# Antibody Fv mutants against ribosomal protein uL30m

The target is large ribosomal subunit protein uL30m from Trebouxiophyceae.

Target sequence: MSAEPVRKLYITLRRSFAGTRETQRKTLESLGLRYREQTVIQNNDGCTRGAISKVKHLVEVETDQAFAARKAAEAAARAAREPIRVLHPR

Starting Fv, numbered sequentially along each chain: VH: QVQLVQSGAEVKKPGASVKVSCKASGYTYTVVLIHWVRQAPGQGLEWMGYILPNYNVIKYHQNFKDRVTMTRDTSISTAYMELSRLRSDDTAVYYCARSEFKDGGEIGMEYWGQGTTVTVSS VL: DIVMSQSPSSLSASVGDRVTITCKSSQSLLDDDGKNYLLAWYQQKPGKSPKLLIYWASTRASGVPDRFSGSGSGTDFTLTISSLQPEDFATYYCQQSYGPWTFGQGTKLEIK

The two are predicted to dock like this:
Amino acid sequence: MSAEPVRKLYITLRRSFAGTRETQRKTLESLGLRYREQTVIQNNDGCTRGAISKVKHLVEVETDQAFAARKAAEAAARAAREPIRVLHPR
Amino acid sequence: QVQLVQSGAEVKKPGASVKVSCKASGYTYTVVLIHWVRQAPGQGLEWMGYILPNYNVIKYHQNFKDRVTMTRDTSISTAYMELSRLRSDDTAVYYCARSEFKDGGEIGMEYWGQGTTVTVSS
Amino acid sequence: DIVMSQSPSSLSASVGDRVTITCKSSQSLLDDDGKNYLLAWYQQKPGKSPKLLIYWASTRASGVPDRFSGSGSGTDFTLTISSLQPEDFATYYCQQSYGPWTFGQGTKLEIK
Repeated sequence: MSAEPVRKLYITLRRSFAGTRETQRKTLESLGLRYREQTVIQNNDGCTRGAISKVKHLVEVETDQAFAARKAAEAAARAAREPIRVLHPR
Repeated sequence: QVQLVQSGAEVKKPGASVKVSCKASGYTYTVVLIHWVRQAPGQGLEWMGYILPNYNVIKYHQNFKDRVTMTRDTSISTAYMELSRLRSDDTAVYYCARSEFKDGGEIGMEYWGQGTTVTVSS
Repeated sequence: DIVMSQSPSSLSASVGDRVTITCKSSQSLLDDDGKNYLLAWYQQKPGKSPKLLIYWASTRASGVPDRFSGSGSGTDFTLTISSLQPEDFATYYCQQSYGPWTFGQGTKLEIK
């Protein structure tokens, strides 16, 4: 498998809208971000990168490969955890 | 259409190693995991690990981490799984399987290789 | 590892029957972002590779007939085949991807 160019950006809104300027809110809306912890998928193009730069302190951006690596690593690292049980002789 | 083609059947003695290949073709651009899953005769499916080939991220199930090595050669779209110090209970069909991610996470193993039968006998 | 328990282990049915297979996980499979249950269903015929039917508990994979449906939440999940066809006689597996990937023991569906 050859390396693929980064084609998609996963953009997560990490901070609330509280105290944001109207221009930043409109920028978030153009990215499709409406609420905190929402993730959207956008093309890696100049318009998207420009919008991200305006709101860079509010969002976290991952490449599609970084997102997949993080999600898969999180799943692989999870151990099955038994619920806490009180065992009583019956 | 995506196809995963695996290397042919192997017969091994205990203590040897086996290396199975998995070549992808018909590939559409997506971010993918290649999983390795095995199935002993008459038994269910057992996950061994994955590789994210384009990012070279690898994870092994704890049961295999000391004996398994997963690698890839992106220039020929091929993933490899090598299992060392083979035992008779490693006799199984070994599959590679491809999955991709969306914003909701992994969407399951949509494409499977045909399987590689590995027989370990004394 | 998260244990996946299927029931029944086998069943016999006739063409045209409605069939339900259940799968129970040892813990919730809801992803950490609260969006999807990370549970898939596969069909496997003898000598063949598994085929993905359902992912995220209820989403049909591409090309899967709509007689196959998945449902459930939390730890309890079902696969339903609304009207069995001759090609549906196979073994079915559930599989979780919330933690290290594990499969149920399988349910063999045989012709009655």

All structures and binding effects described here are computed; none has been measured.

## Heavy CDR1 and the target around R7 and D64

The first mutant combines heavy V31H and light Q27D. Heavy V31 rests against target D64 and Q65, while light Q27 only grazes target A80 and R81. The mutant is predicted to be a far worse binder than the current lead, here the starting design. It cannot be placed reliably on the target. Histidine may be too bulky for the valine's site, but the two mutations are not separated.

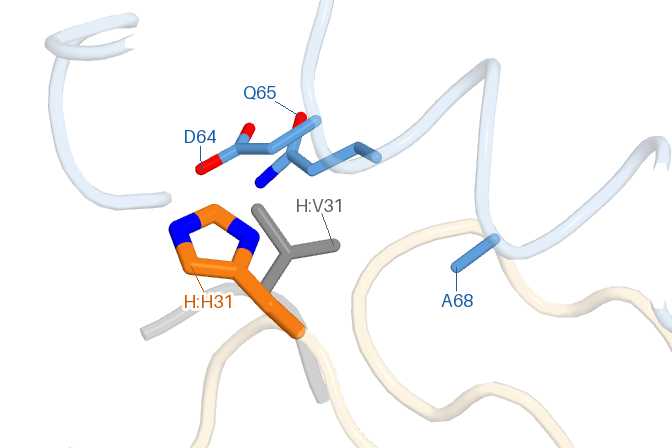
Heavy V31H beside target D64, Q65 and A68, with the old side chain in gray, the new one in orange and target residues in blue. Throughout, dashed lines are the polar contacts of just the one model drawn; the discussion ignores those that don't recur across predictions.

Heavy Y29S is paired with light G99A. The tyrosine lies against target R7, and the glycine brushes target A75 and R78. This mutant is expected to bind more loosely than the current lead. Its binding mode is uncertain, although one plausible cost is that serine cannot cover the arginine as a ring can.

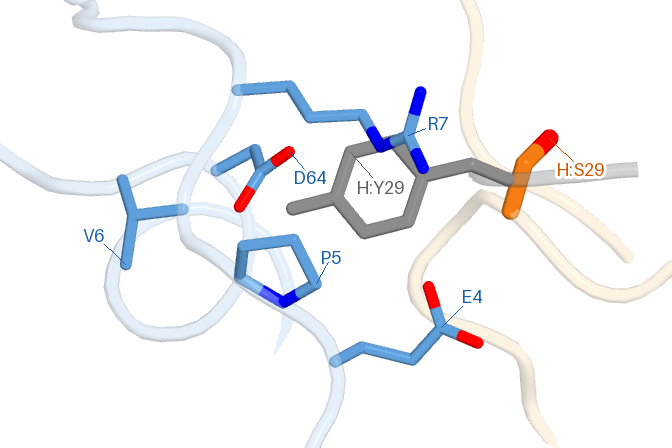
Heavy Y29S with target E4, P5, V6, R7 and D64.

## Heavy CDR2, light CDR3 and the target helix

Heavy L52A shortens a side chain that contacts target A68 and A69, and light P100G removes a ring that contacts target A76 and R78. For this binder, the pair is computed to be roughly neutral, and it is not carried forward. Heavy A52 makes no lasting contact, whereas light G100 forms a main-chain hydrogen bond with the backbone of target A75. The new bond may offset the lost packing.

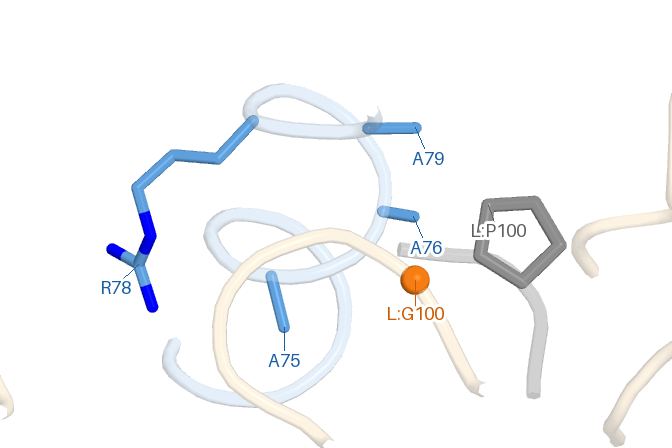
Light P100G with target A75, A76, R78 and A79.

Light G99K puts a long, charged side chain where glycine skims target A75 and R78. Predicted affinity falls below that of the current lead. No dependable pose emerges, but lysine probably crowds the helix or is repelled by target R78.

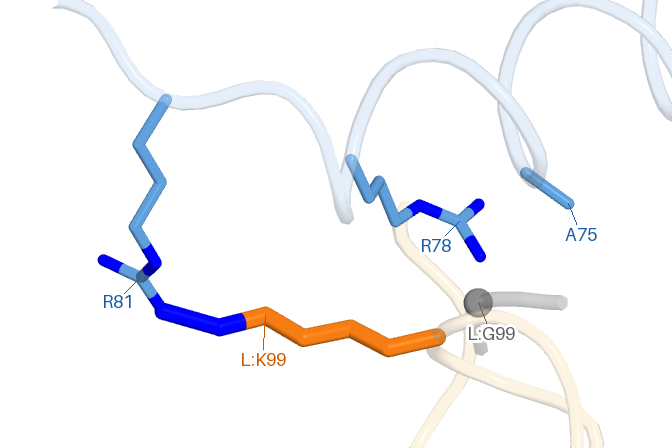
Light G99K with target A75, R78 and R81.

## Heavy CDR3 and the neighboring loops

Heavy F101K replaces a ring that sits against target A68 and K71. With lysine in place, the binder is predicted to underperform the current lead by a wide margin. The complex cannot be modelled with confidence. The mutation likely removes a broad nonpolar contact while bringing a positive charge close to target K71.

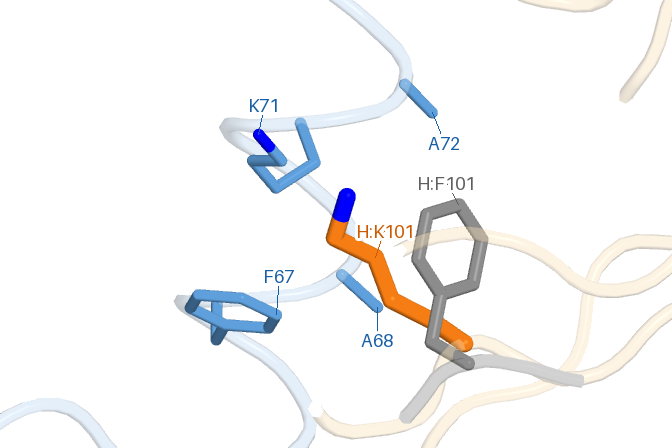
Heavy F101K laid onto the current lead's pose, with target F67, A68, K71 and A72.

Heavy V31L comes with light S97T. The valine contacts target D64 and Q65, and the serine just reaches target A75. Against this target, the mutant is modelled as a much poorer binder than the current lead, with no settled pose. Both histidine and leucine are larger than valine, suggesting limited room at heavy position 31, although each is accompanied by a light-chain mutation.

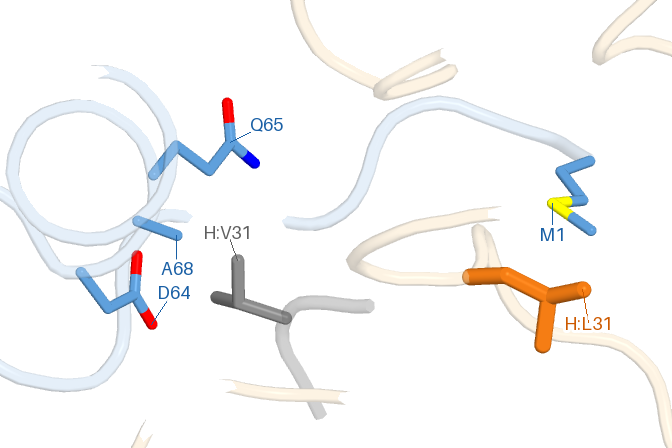
Heavy V31L laid onto the current lead's pose, with target M1, D64, Q65 and A68.

Heavy K102F is combined with light Y98D. Heavy K102 has no consistent target contact, whereas light Y98 lies against target R78 and hydrogen-bonds to it through the binder's backbone. The mutant is predicted to bind far more loosely than the current lead, and its placement is unresolved. Loss of the tyrosine ring is the likelier cause, which would mean that an opposite charge does not replace packing against this arginine.

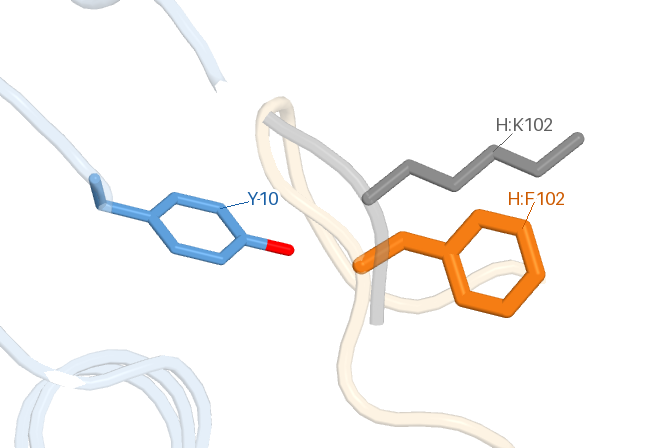
Heavy K102F laid onto the current lead's pose, with target Y10.

Heavy Y29H changes the ring that contacts target R7, and heavy G104F adds a ring where glycine has no regular contact. Together they are computed to help binding, and this mutant becomes the current lead. Heavy F104 nestles against target Y10, T39, I41 and F67, while heavy H29 has no stable contact. The backbone of heavy D103 now hydrogen-bonds to target Y10, heavy V31 reaches target A68, and heavy L33 loses its packing against target A72. The salt bridge to target K71 passes from light D31 to light D33. Covering the largely hydrophobic patch where the target's strands meet its helix probably explains the gain, though neither mutation is tested alone.

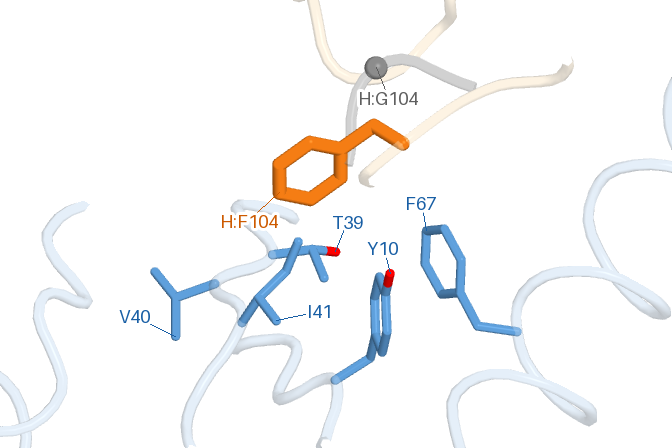
Heavy G104F with target Y10, T39, V40, I41 and F67.

Heavy F101L alters a residue that now contacts target F67, A68 and K71. Predicted affinity drops sharply relative to the current lead, and no trustworthy pose is obtained. Since leucine is uncharged yet costly, as lysine is, the site appears to need the size and flat shape of the ring as well as its hydrophobicity.

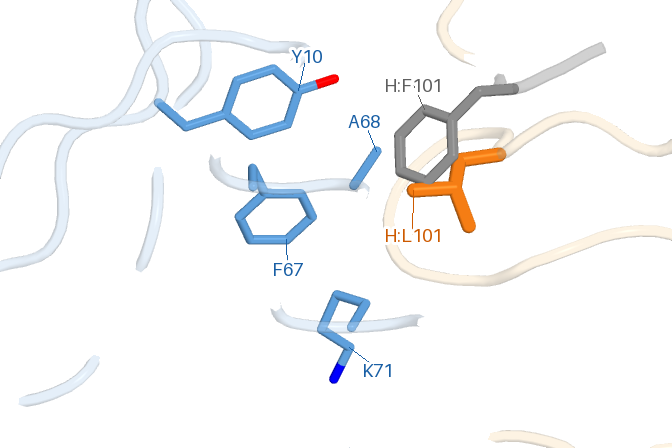
Heavy F101L with target Y10, F67, A68 and K71.

## The CDR3 loops at the target helix and strands

Light P100G, now on its own, removes the proline that rests on target A76 and R78. With glycine in place, the binder is predicted to outbind the current lead, which it replaces. Light G100 again bonds backbone to backbone with target A75. Heavy L52 picks up contact with target A68, and light D31 takes back the target K71 salt bridge from light D33. Glycine has the amide hydrogen that proline lacks, and its flexibility may help align the bond. Heavy L52A may have masked this benefit earlier, although the backgrounds differ.

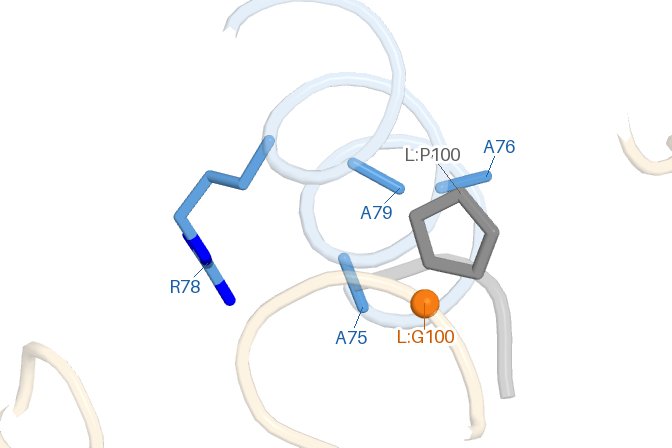
Light P100G with target A75, A76, R78 and A79.

Heavy F104G removes the ring covering target Y10, T39, I41 and F67, while light G100S adds a side chain to the residue bonded to target A75. The mutant is predicted to be a far weaker binder than the current lead, and its contacts cannot be assigned. Uncovering the hydrophobic patch is a likely cost, and serine may also hinder the close approach of the backbones.

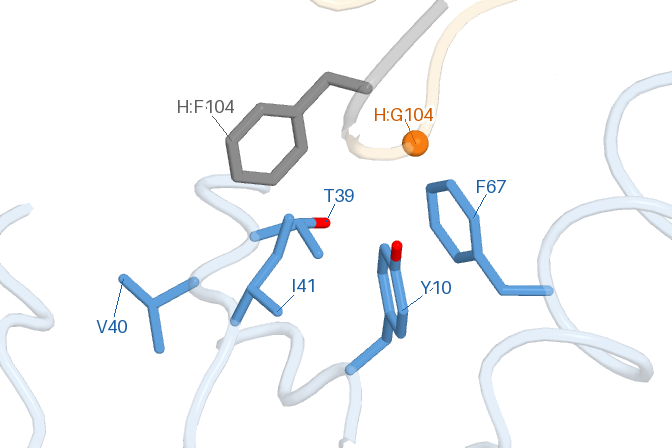
Heavy F104G with target Y10, T39, V40, I41 and F67.

Heavy F101D and heavy F104A replace both phenylalanines of the loop. The first contacts target F67, A68 and K71, and the second target Y10, T39, I41 and F67. The mutant is expected to bind much more loosely than the current lead, and it adopts no clear pose. Presumably alanine is too short to span the patch, and aspartate is a poor substitute for a ring despite the nearby target lysine.

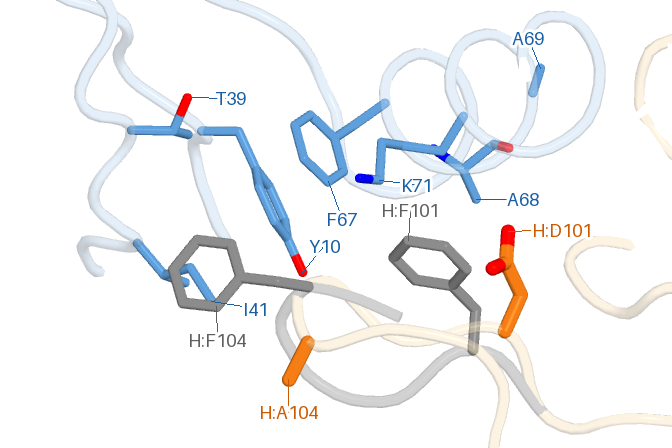
Heavy F101D and F104A laid onto the current lead's pose, with target Y10, T39, I41, F67, A68, A69 and K71.

## The CDR1 and CDR3 loops of both chains

Heavy L33H is paired with light D32E. The leucine grazes target A72, and the aspartate forms a salt bridge with target R78 while lying near the like-charged target E74. For this binder, the pair is computed to hinder binding, so the current lead stands. Heavy H33 contacts target A72, and light E32 keeps the salt bridge. Heavy H29 gains packing and a hydrogen bond with target R7, and light D33 pairs with target K71. However, heavy Y50 and K59 lose their contacts with target A73, as heavy L52 does with target A68. Heavy CDR2 may be eased off the helix, but these mixed changes do not clearly explain the result.

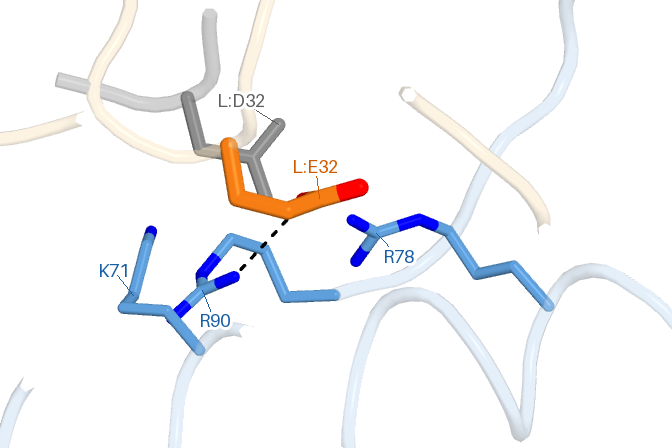
Light D32E with target K71, R78 and R90.

Heavy F104I replaces the ring on target Y10, T39, I41 and F67, and light G100Y enlarges the residue bonded to target A75. Computed affinity is far below that of the current lead, and the geometry is undetermined. Isoleucine may cover the patch poorly, tyrosine may collide with the helix, or both.

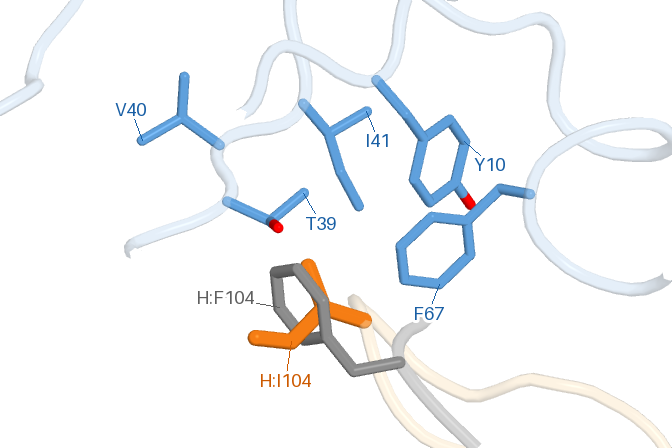
Heavy F104I with target Y10, T39, V40, I41 and F67.

Heavy G105N and light G99A each replace a glycine. Heavy G105 has no persistent contact, and light G99 lightly touches target A75, R78 and A79. With both in place, the mutant is predicted to outbind the current lead and takes its place. Light A99 sits against target R78, while heavy N105 only brushes target K71. Heavy H29 settles against target R7, and light D33 adds a salt bridge to target K71. A methyl group may fit where lysine does not, and either mutation could stiffen its loop. Neither can be credited alone, especially as light G99A accompanies a predicted loss when paired with heavy Y29S.

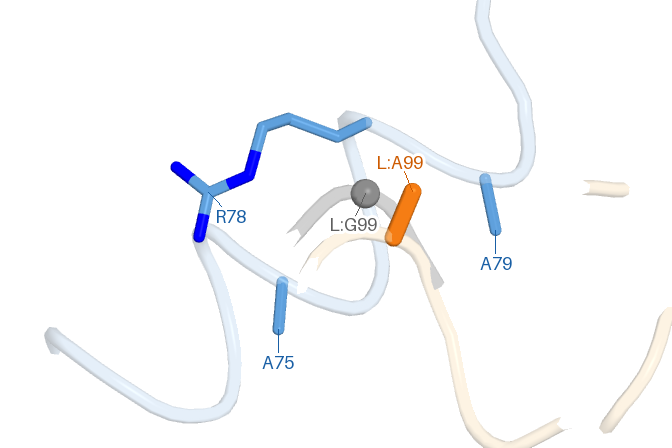
Light G99A with target A75, R78 and A79.

Heavy H29K is combined with light W101Y. The histidine contacts target R7, and the tryptophan lies across target A72, A75 and A76. The mutant is modelled as a far worse binder than the current lead, without a credible pose. Lysine may be repelled by target R7, and tyrosine may cover less of the alanine-rich surface than tryptophan does.

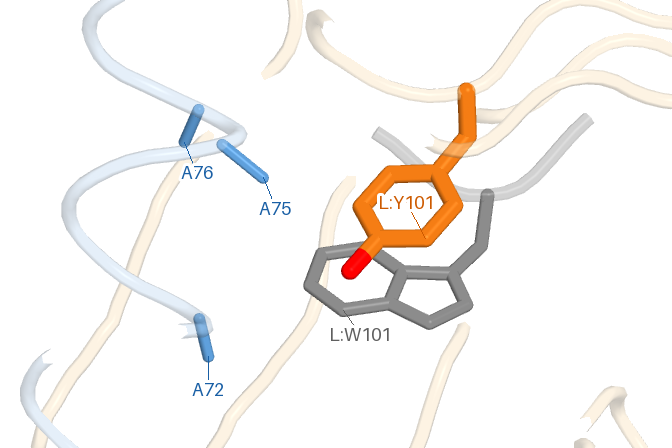
Light W101Y with target A72, A75 and A76.

## The whole interface

The best design overall carries heavy Y29H, G104F and G105N with light G99A and P100G. It is predicted to bind far better than the starting design, and its interface is modelled with moderate confidence.

Final Fv: VH: QVQLVQSGAEVKKPGASVKVSCKASGYTHTVVLIHWVRQAPGQGLEWMGYILPNYNVIKYHQNFKDRVTMTRDTSISTAYMELSRLRSDDTAVYYCARSEFKDFNEIGMEYWGQGTTVTVSS VL: DIVMSQSPSSLSASVGDRVTITCKSSQSLLDDDGKNYLLAWYQQKPGKSPKLLIYWASTRASGVPDRFSGSGSGTDFTLTISSLQPEDFATYYCQQSYAGWTFGQGTKLEIK

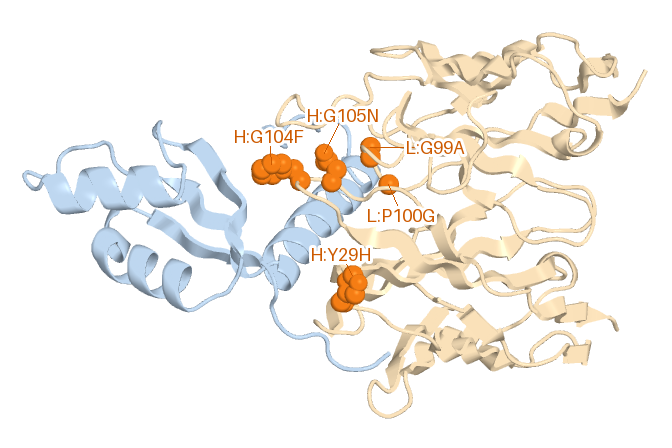
The final complex, with the target in pale blue, the binder in pale orange and side chains that differ from the start as orange spheres.

The predictions favor aromatic side chains against the target's alanine-rich helix and adjoining strands. The evidence is clearest for phenylalanine at heavy position 101, where lysine and leucine are each tested alone. Paired mutants also support heavy F104 on the patch around target Y10 and F67, light W101 on the target alanines, and light Y98 against target R78.

Where the binder approaches closely, the favored residues are small: glycine at light position 100 for the backbone bond to target A75, alanine or glycine at light 99, and probably valine at heavy 31. In the final model, light D31, D32 and D33 complement target K71 and R78, heavy Y50, L52, Y55 and K59 line the helix, and a ring at heavy 29 meets target R7. The predictions argue against shrinking the aromatic anchors, adding much bulk at the close contacts, or introducing lysine beside the target's basic residues.